Designing a minibinder against HicB

HicB is a bacterial protein annotated as a pilus assembly protein. The site considered here spans a helical surface, a neighbouring stretch of beta sheet and the loops around them. The partner is a 72-residue minibinder. Every structure below is computed, and every verdict on binding is a prediction from a modelled interface, with nothing measured.

Target sequence: MDRYIYVAIFTKENDAYNITFPDLPGCYTYGATIEEAYNMAKEALELHLYGMEEDGDEIPVPIAAESIKINDKNSFTTLIEAYMPLVRSQMLNKAVKKTLTIPKWLNDLAEEHNINFSQLLQDSLKNYLGVYDYKK

Starting binder: MYFRVKFVKDEDGKDKLLIKFRPAGKPSPEIFKIISKENAEEEAKEFLEENNIKDENIVRSLFYAVEELKKR

The two are predicted to dock like this:
Amino acid sequence: MDRYIYVAIFTKENDAYNITFPDLPGCYTYGATIEEAYNMAKEALELHLYGMEEDGDEIPVPIAAESIKINDKNSFTTLIEAYMPLVRSQMLNKAVKKTLTIPKWLNDLAEEHNINFSQLLQDSLKNYLGVYDYKK
Amino acid sequence: MYFRVKFVKDEDGKDKLLIKFRPAGKPSPEIFKIISKENAEEEAKEFLEENNIKDENIVRSLFYAVEELKKR
């Protein structure tokens, strides 16, 4: 199965969010902001499901989101999606070459600062796309 | 870097925590640890130190799992 949607419970403690998945014991993470917490929840779900696939574990049927009762004012739920073909591809970690051109003045300045062009490009792409590199 | 915890049962049906960890870099062998309830916190701390794990999400996730193990 390539696409999964599970409920995550976000619990605010102090200035951070702790994240659990009722259907997936052991799938935990946290984020210091709501945006970080959401990204960490997606990453945690993807990694946990990848591990279950690797181990041949039975992947549980998601609980109905509307049946979850939150009794804590500091907690709320949201749906988190995992797209497993992307995760599996990242775990293979195959490299491809890209040939690019940039203005000479920018290239010369970057070289003076000993910039790793490949790493900078990768970091920028990951940030723009909102993805995590599990093989890093 | 790959980190996963899994709740498992031993032959006697006792709850344990299985840790799977693959450090960053190549080649990085996968590391396994099984943690029992009795000394779960100490075993978790030892695992983090032995593997030089400082990632806050991993650390928090592991100790959260330890507390859940103790409830089982």

At the start, the binder's first strand lies across the target's Gly51, Met52, Pro25 and Gly26, while binder Arg4, Lys6 and Lys20 form salt bridges in the acidic patch of Asp55 and Asp57. The binder's second helix covers the target's Tyr28 to Tyr30. Each round edits the incumbent, the best design so far, and is judged against it.

The first round puts tyrosine in place of Arg4 and tryptophan in place of Phe7: a worse binder, by prediction. Arg4 had bridged to the target's Asp55 and Asp57, and Phe7 had rested on its Pro25. The variant has no reliable modelled placement, so neither edit can be singled out, and the starting design stays.

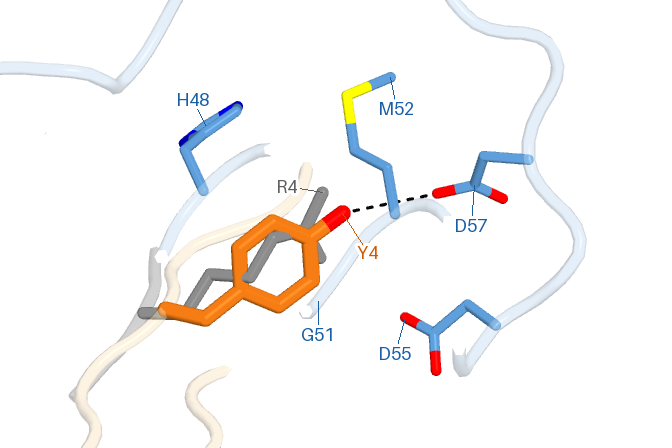
Tyrosine in place of Arg4 near the target's Gly51, Met52, Asp55 and Asp57, with the old side chain gray, the new one orange and target residues blue. In every panel, a dashed line is a polar contact in that particular model; only those that persist from model to model count as bonds in the text.

After a round with tyrosine in place of Phe3, phenylalanine in place of Arg4 and phenylalanine in place of Ala24, the binder is predicted to bind tighter. Phe4 gives up arginine's salt bridges but lies against the target's His48 as well as Gly51 and Met52. Glycine has no side chain, so it plausibly leaves room for a flat ring on the helix. Tyr3 only grazes the target's Leu47, and Phe24 makes no lasting contact. Binder Tyr2 also settles onto the target's Tyr50 and Met91. The three edits share the credit and carry forward.

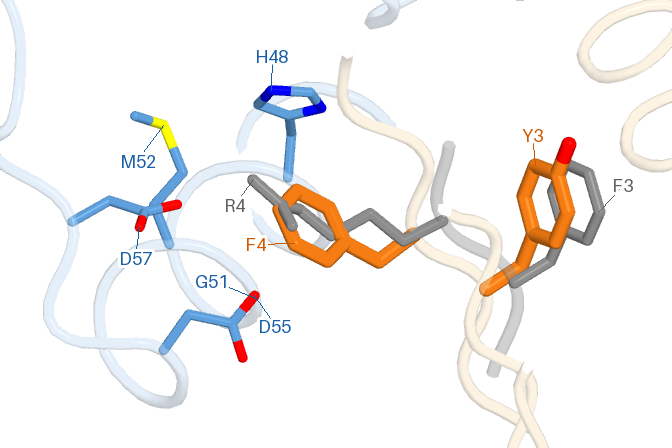
Phenylalanine in place of Arg4 and tyrosine in place of Phe3, with the target's His48, Gly51, Met52, Asp55 and Asp57.

For the binder carrying phenylalanine in place of Glu68, on the second helix, modelled association is disfavored relative to the incumbent. The glutamate had brushed the target's Pro25 and Gly26, and the ring now sits against its Tyr28. That added packing does not explain the setback, and Glu68 stays.

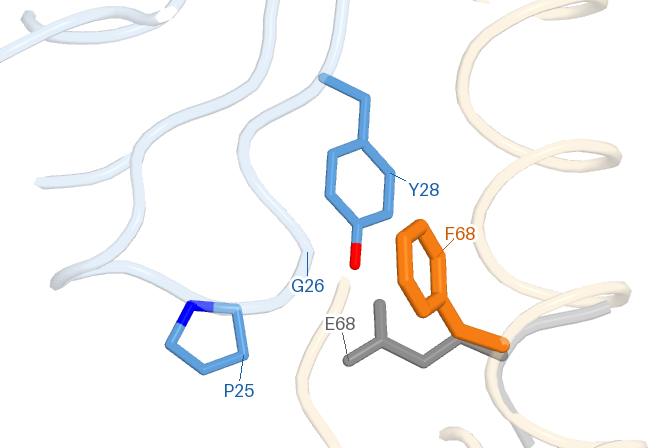
Phenylalanine in place of Glu68, with the target's Pro25, Gly26 and Tyr28.

In the next round, phenylalanine in place of Tyr2 and aspartate in place of Glu56 are predicted to strengthen binding. Phe2 keeps the contacts with the target's Tyr50, Gly51 and Met91 and adds Leu47. A ring without a polar hydroxyl may suit this greasy patch better, though the edit is not tested alone. Asp56 skims the target's Tyr30 as the glutamate did. Binder Arg22 gains a salt bridge to the target's Glu54 as Lys26 loses one. Both edits join the incumbent.

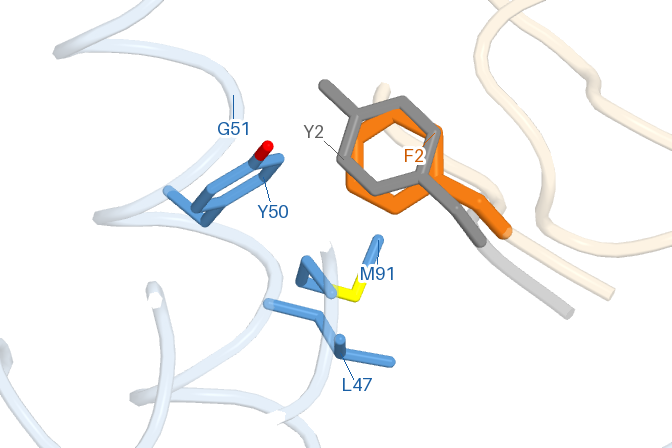
Phenylalanine in place of Tyr2, with the target's Leu47, Tyr50, Gly51 and Met91.

With leucine in place of Phe2 and proline in place of Arg60, the binder is expected to bind far less tightly. Leu2 holds on to the target's Tyr50 but loses Leu47, Gly51 and Met91. Pro60 still meets the target's Tyr30, but proline lacks the backbone NH that a helix uses for hydrogen bonding. Lost packing and helix strain could both contribute, and neither edit is kept.

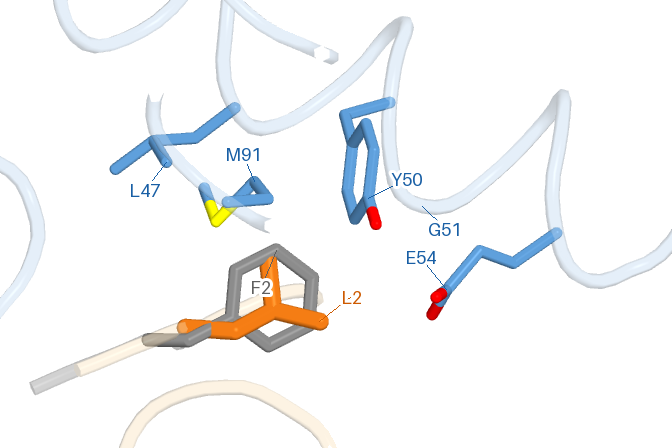
Leucine in place of Phe2, with the target's Leu47, Tyr50, Gly51, Glu54 and Met91.

With glutamate in place of Met1 and proline in place of Phe7, the modelled binder appears to bind less tightly. The first residue leaves the target's Lys136 and only glances off Tyr134. Pro7 still touches the target's Pro25, though proline often disrupts a strand. Either edit could be responsible, and both are dropped.

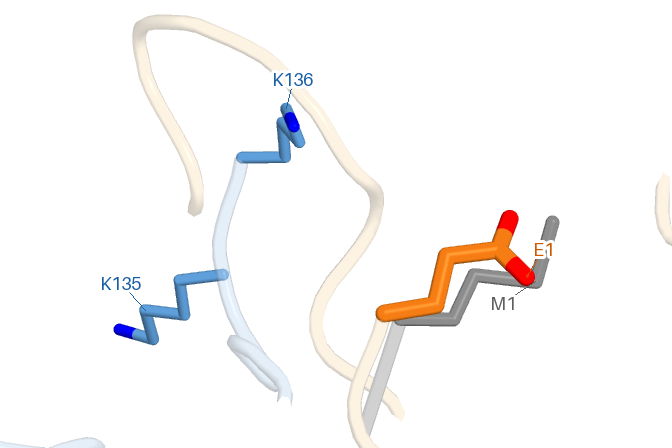
Glutamate in place of Met1, with the target's Lys135 and Lys136.

Next comes phenylalanine in place of Arg60: a far better predicted binder. Where the arginine lay against only the target's Tyr30, the ring covers Asn18, Thr29 and Tyr30, and binder Asn57 gains a hydrogen bond to the target's Lys135. A rigid, flat side chain probably fits this sheet surface better than a flexible, charged one. This lone edit earns the credit and enters the incumbent.

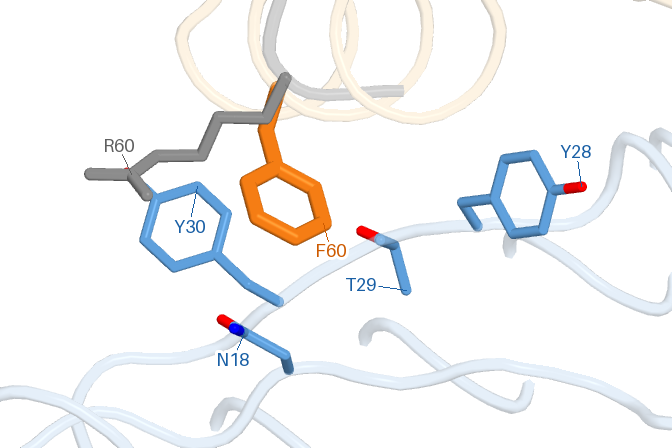
Phenylalanine in place of Arg60, with the target's Asn18, Tyr28, Thr29 and Tyr30.

After valine goes in place of Glu68, the binder is predicted to bind about as before. Both side chains only just reach the target's Tyr28, which suggests that the charge matters little at this edge of the interface. The incumbent stands.

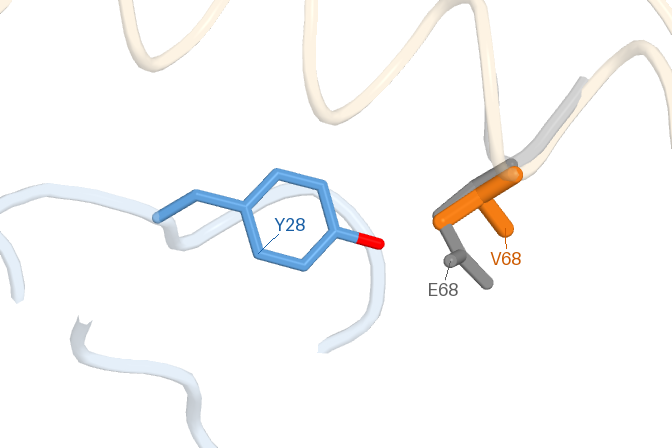
Valine in place of Glu68, beside the target's Tyr28.

For the binder carrying glutamine in place of Ser61, computed association is roughly on par with the incumbent. Serine hydrogen bonds to the backbone of the target's Tyr28. The longer glutamine bonds to the backbone of Gly26 instead, while still leaning on Tyr28. One polar contact seems to substitute for another, and Ser61 stays.

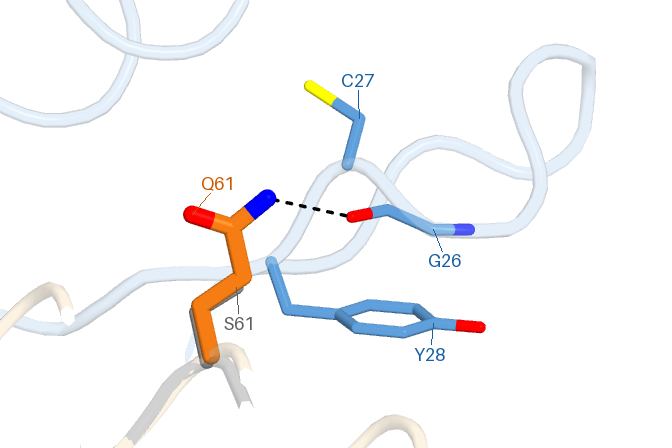
Glutamine in place of Ser61, with the target's Gly26, Cys27 and Tyr28.

In our computational screen, serine in place of Phe4 is predicted to weaken binding sharply. The ring's contacts with the target's His48, Gly51 and Met52 vanish, and serine makes no stable replacement. This single edit shows how much the incumbent depends on Phe4, presumably because a small polar group cannot cover the helix. The ring stays.

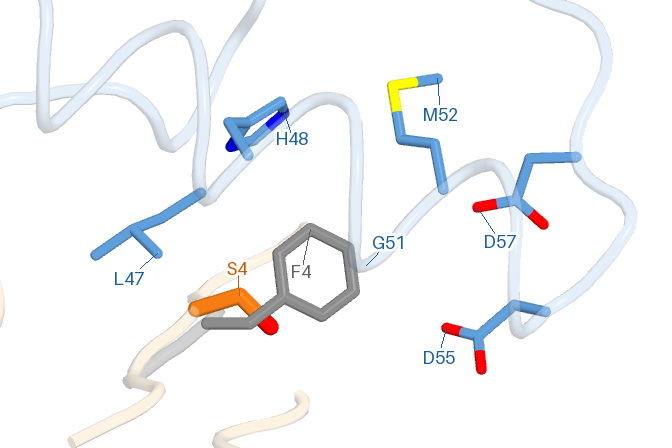
Serine in place of Phe4, with the target's Leu47, His48, Gly51, Met52, Asp55 and Asp57.

With alanine in place of Phe2, glutamate in place of Ser61 and aspartate in place of Tyr64, the binder is expected to bind much less tightly. The edits remove one ring from the target's Leu47, Tyr50 and Met91 and another from its Thr20 and Tyr28, and replace the serine that bonded to Tyr28's backbone. No trustworthy pose emerges, so the blame cannot be divided. All three are discarded.

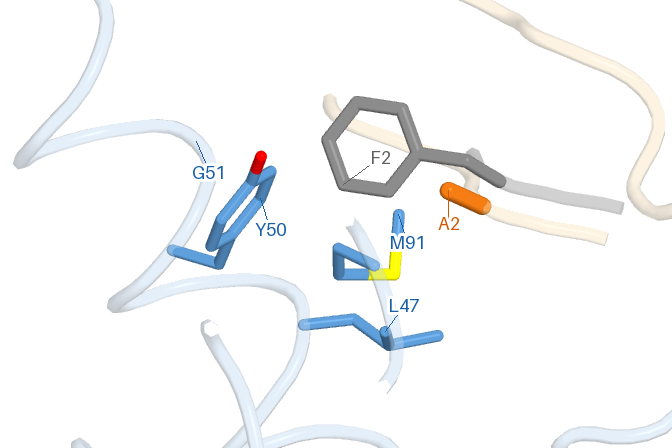
Alanine in place of Phe2, laid onto the earlier design's pose, with the target's Leu47, Tyr50, Gly51 and Met91.

With glutamate in place of Lys20, glutamine in place of Arg22 and arginine in place of Tyr64, the binder appears in the models to bind far less tightly. Lys20 and Arg22 had paired with the target's Asp55 and Glu54, and Tyr64 had covered its Thr20 and Tyr28. Putting an acid near an acidic patch could add repulsion to those losses, but the variant's position is too uncertain to tell. The incumbent holds.

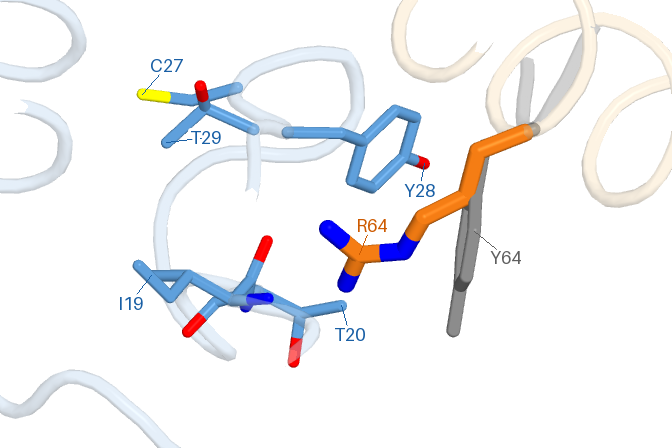
Arginine in place of Tyr64, laid onto the earlier design's pose, with the target's Thr20, Tyr28 and their neighbours.

Another round tries aspartate in place of Phe7 and glutamine in place of Lys20: a much worse predicted binder. Asp7 loses hold of the target's Pro25, and Gln20 offers the target's Asp55 a hydrogen bond where there was a salt bridge. The binder shifts, with its Arg22 moving from the target's Glu54 to Asp55. That new pairing apparently cannot make up for the losses, and neither edit survives.

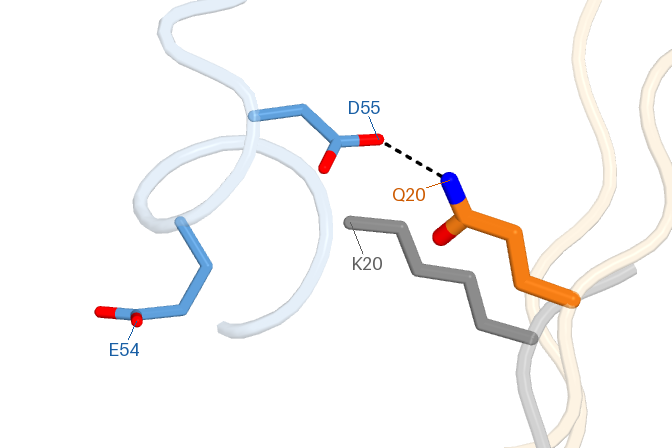
Glutamine in place of Lys20, with the target's Glu54 and Asp55.

After alanine goes in place of Glu68, predicted binding is about the same. Alanine, like glutamate, hardly meets the target's Tyr28. Binder Asp55 and Asn57 lose their polar links to the target's Lys135 at no clear cost, hinting that these are dispensable. Glu68 remains.

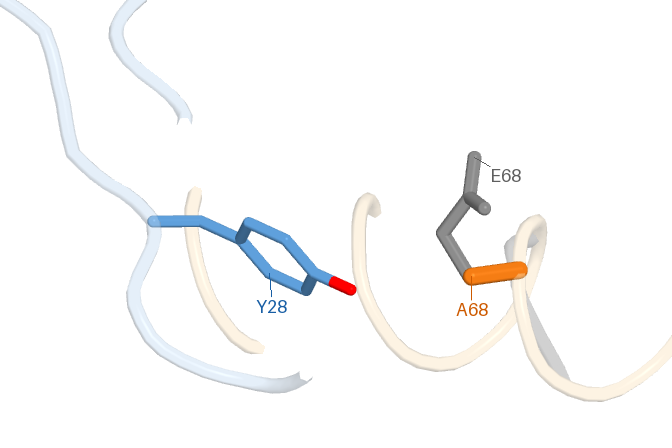
Alanine in place of Glu68, beside the target's Tyr28.

For the binder carrying isoleucine in place of Lys20 and tyrosine in place of Phe60, modelled association is strongly disfavored. Isoleucine cannot form the salt bridge to the target's Asp55, and tyrosine adds a hydroxyl to the ring that covered its Asn18, Thr29 and Tyr30. With no dependable pose, it is unclear which matters more. Both are set aside.

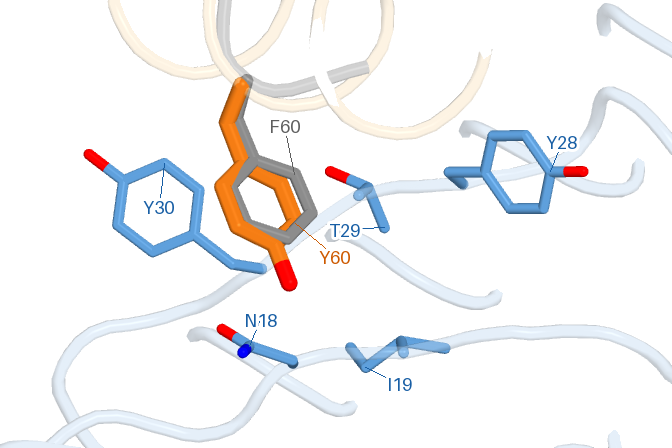
Tyrosine in place of Phe60, laid onto the earlier design's pose, with the target's Asn18, Ile19, Tyr28, Thr29 and Tyr30.

Leucine in place of Phe7 is predicted to weaken binding. It only grazes the target's Pro25, and binder Val5 loses contact with the target's Gly26. Aromatic rings pack well against proline, so hydrophobicity alone may not be enough here. Phe7 stays.

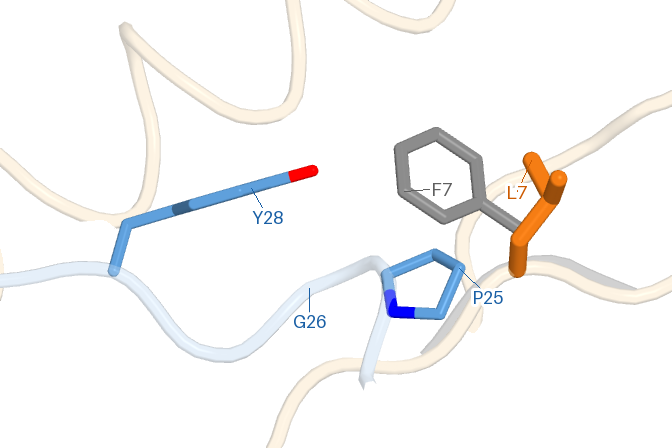
Leucine in place of Phe7, with the target's Pro25, Gly26 and Tyr28.

The best design overall is the one from the seventh round, carrying Phe2, Tyr3, Phe4, Phe24, Asp56 and Phe60. It is predicted to bind far better than the starting design, with a confidently modelled interface.

Final binder: MFYFVKFVKDEDGKDKLLIKFRPFGKPSPEIFKIISKENAEEEAKEFLEENNIKDDNIVFSLFYAVEELKKR

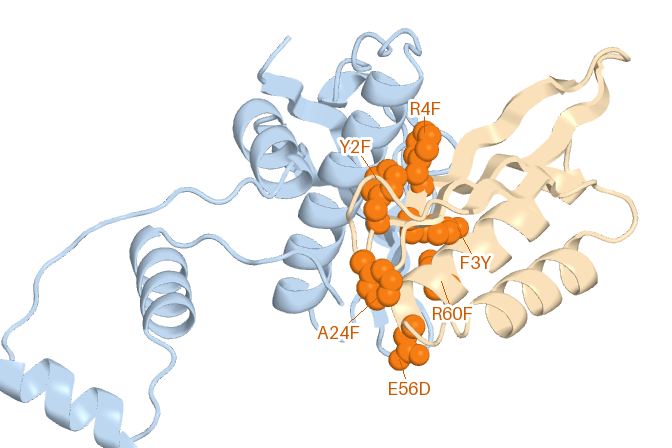
The final complex, with the target pale blue, the binder pale orange and side chains that differ from the start as orange spheres.

The predictions favor a binder that lays flat rings on this target. Single edits support phenylalanine at binder position 4 against the target's His48, Gly51 and Met52, at 7 against Pro25, and at 60 against Asn18, Thr29 and Tyr30. Combined edits suggest, less firmly, keeping Phe2 on the target's Leu47, Tyr50 and Met91, and Tyr64 on its Thr20 and Tyr28.

Around the rings, the favored design sets positive Lys6, Lys20 and Arg22 opposite the target's Glu54, Asp55 and Asp57, while its Asn57 and Ser61 hydrogen bond to the target's strand. Position 61 also accepts glutamine, and position 68 tolerates glutamate, valine or alanine. The predictions argue against shrinking the contact rings or adding phenylalanine at 68 and, on the evidence of combined edits only, against proline at 7 or 60 and removing the positive charge at 20.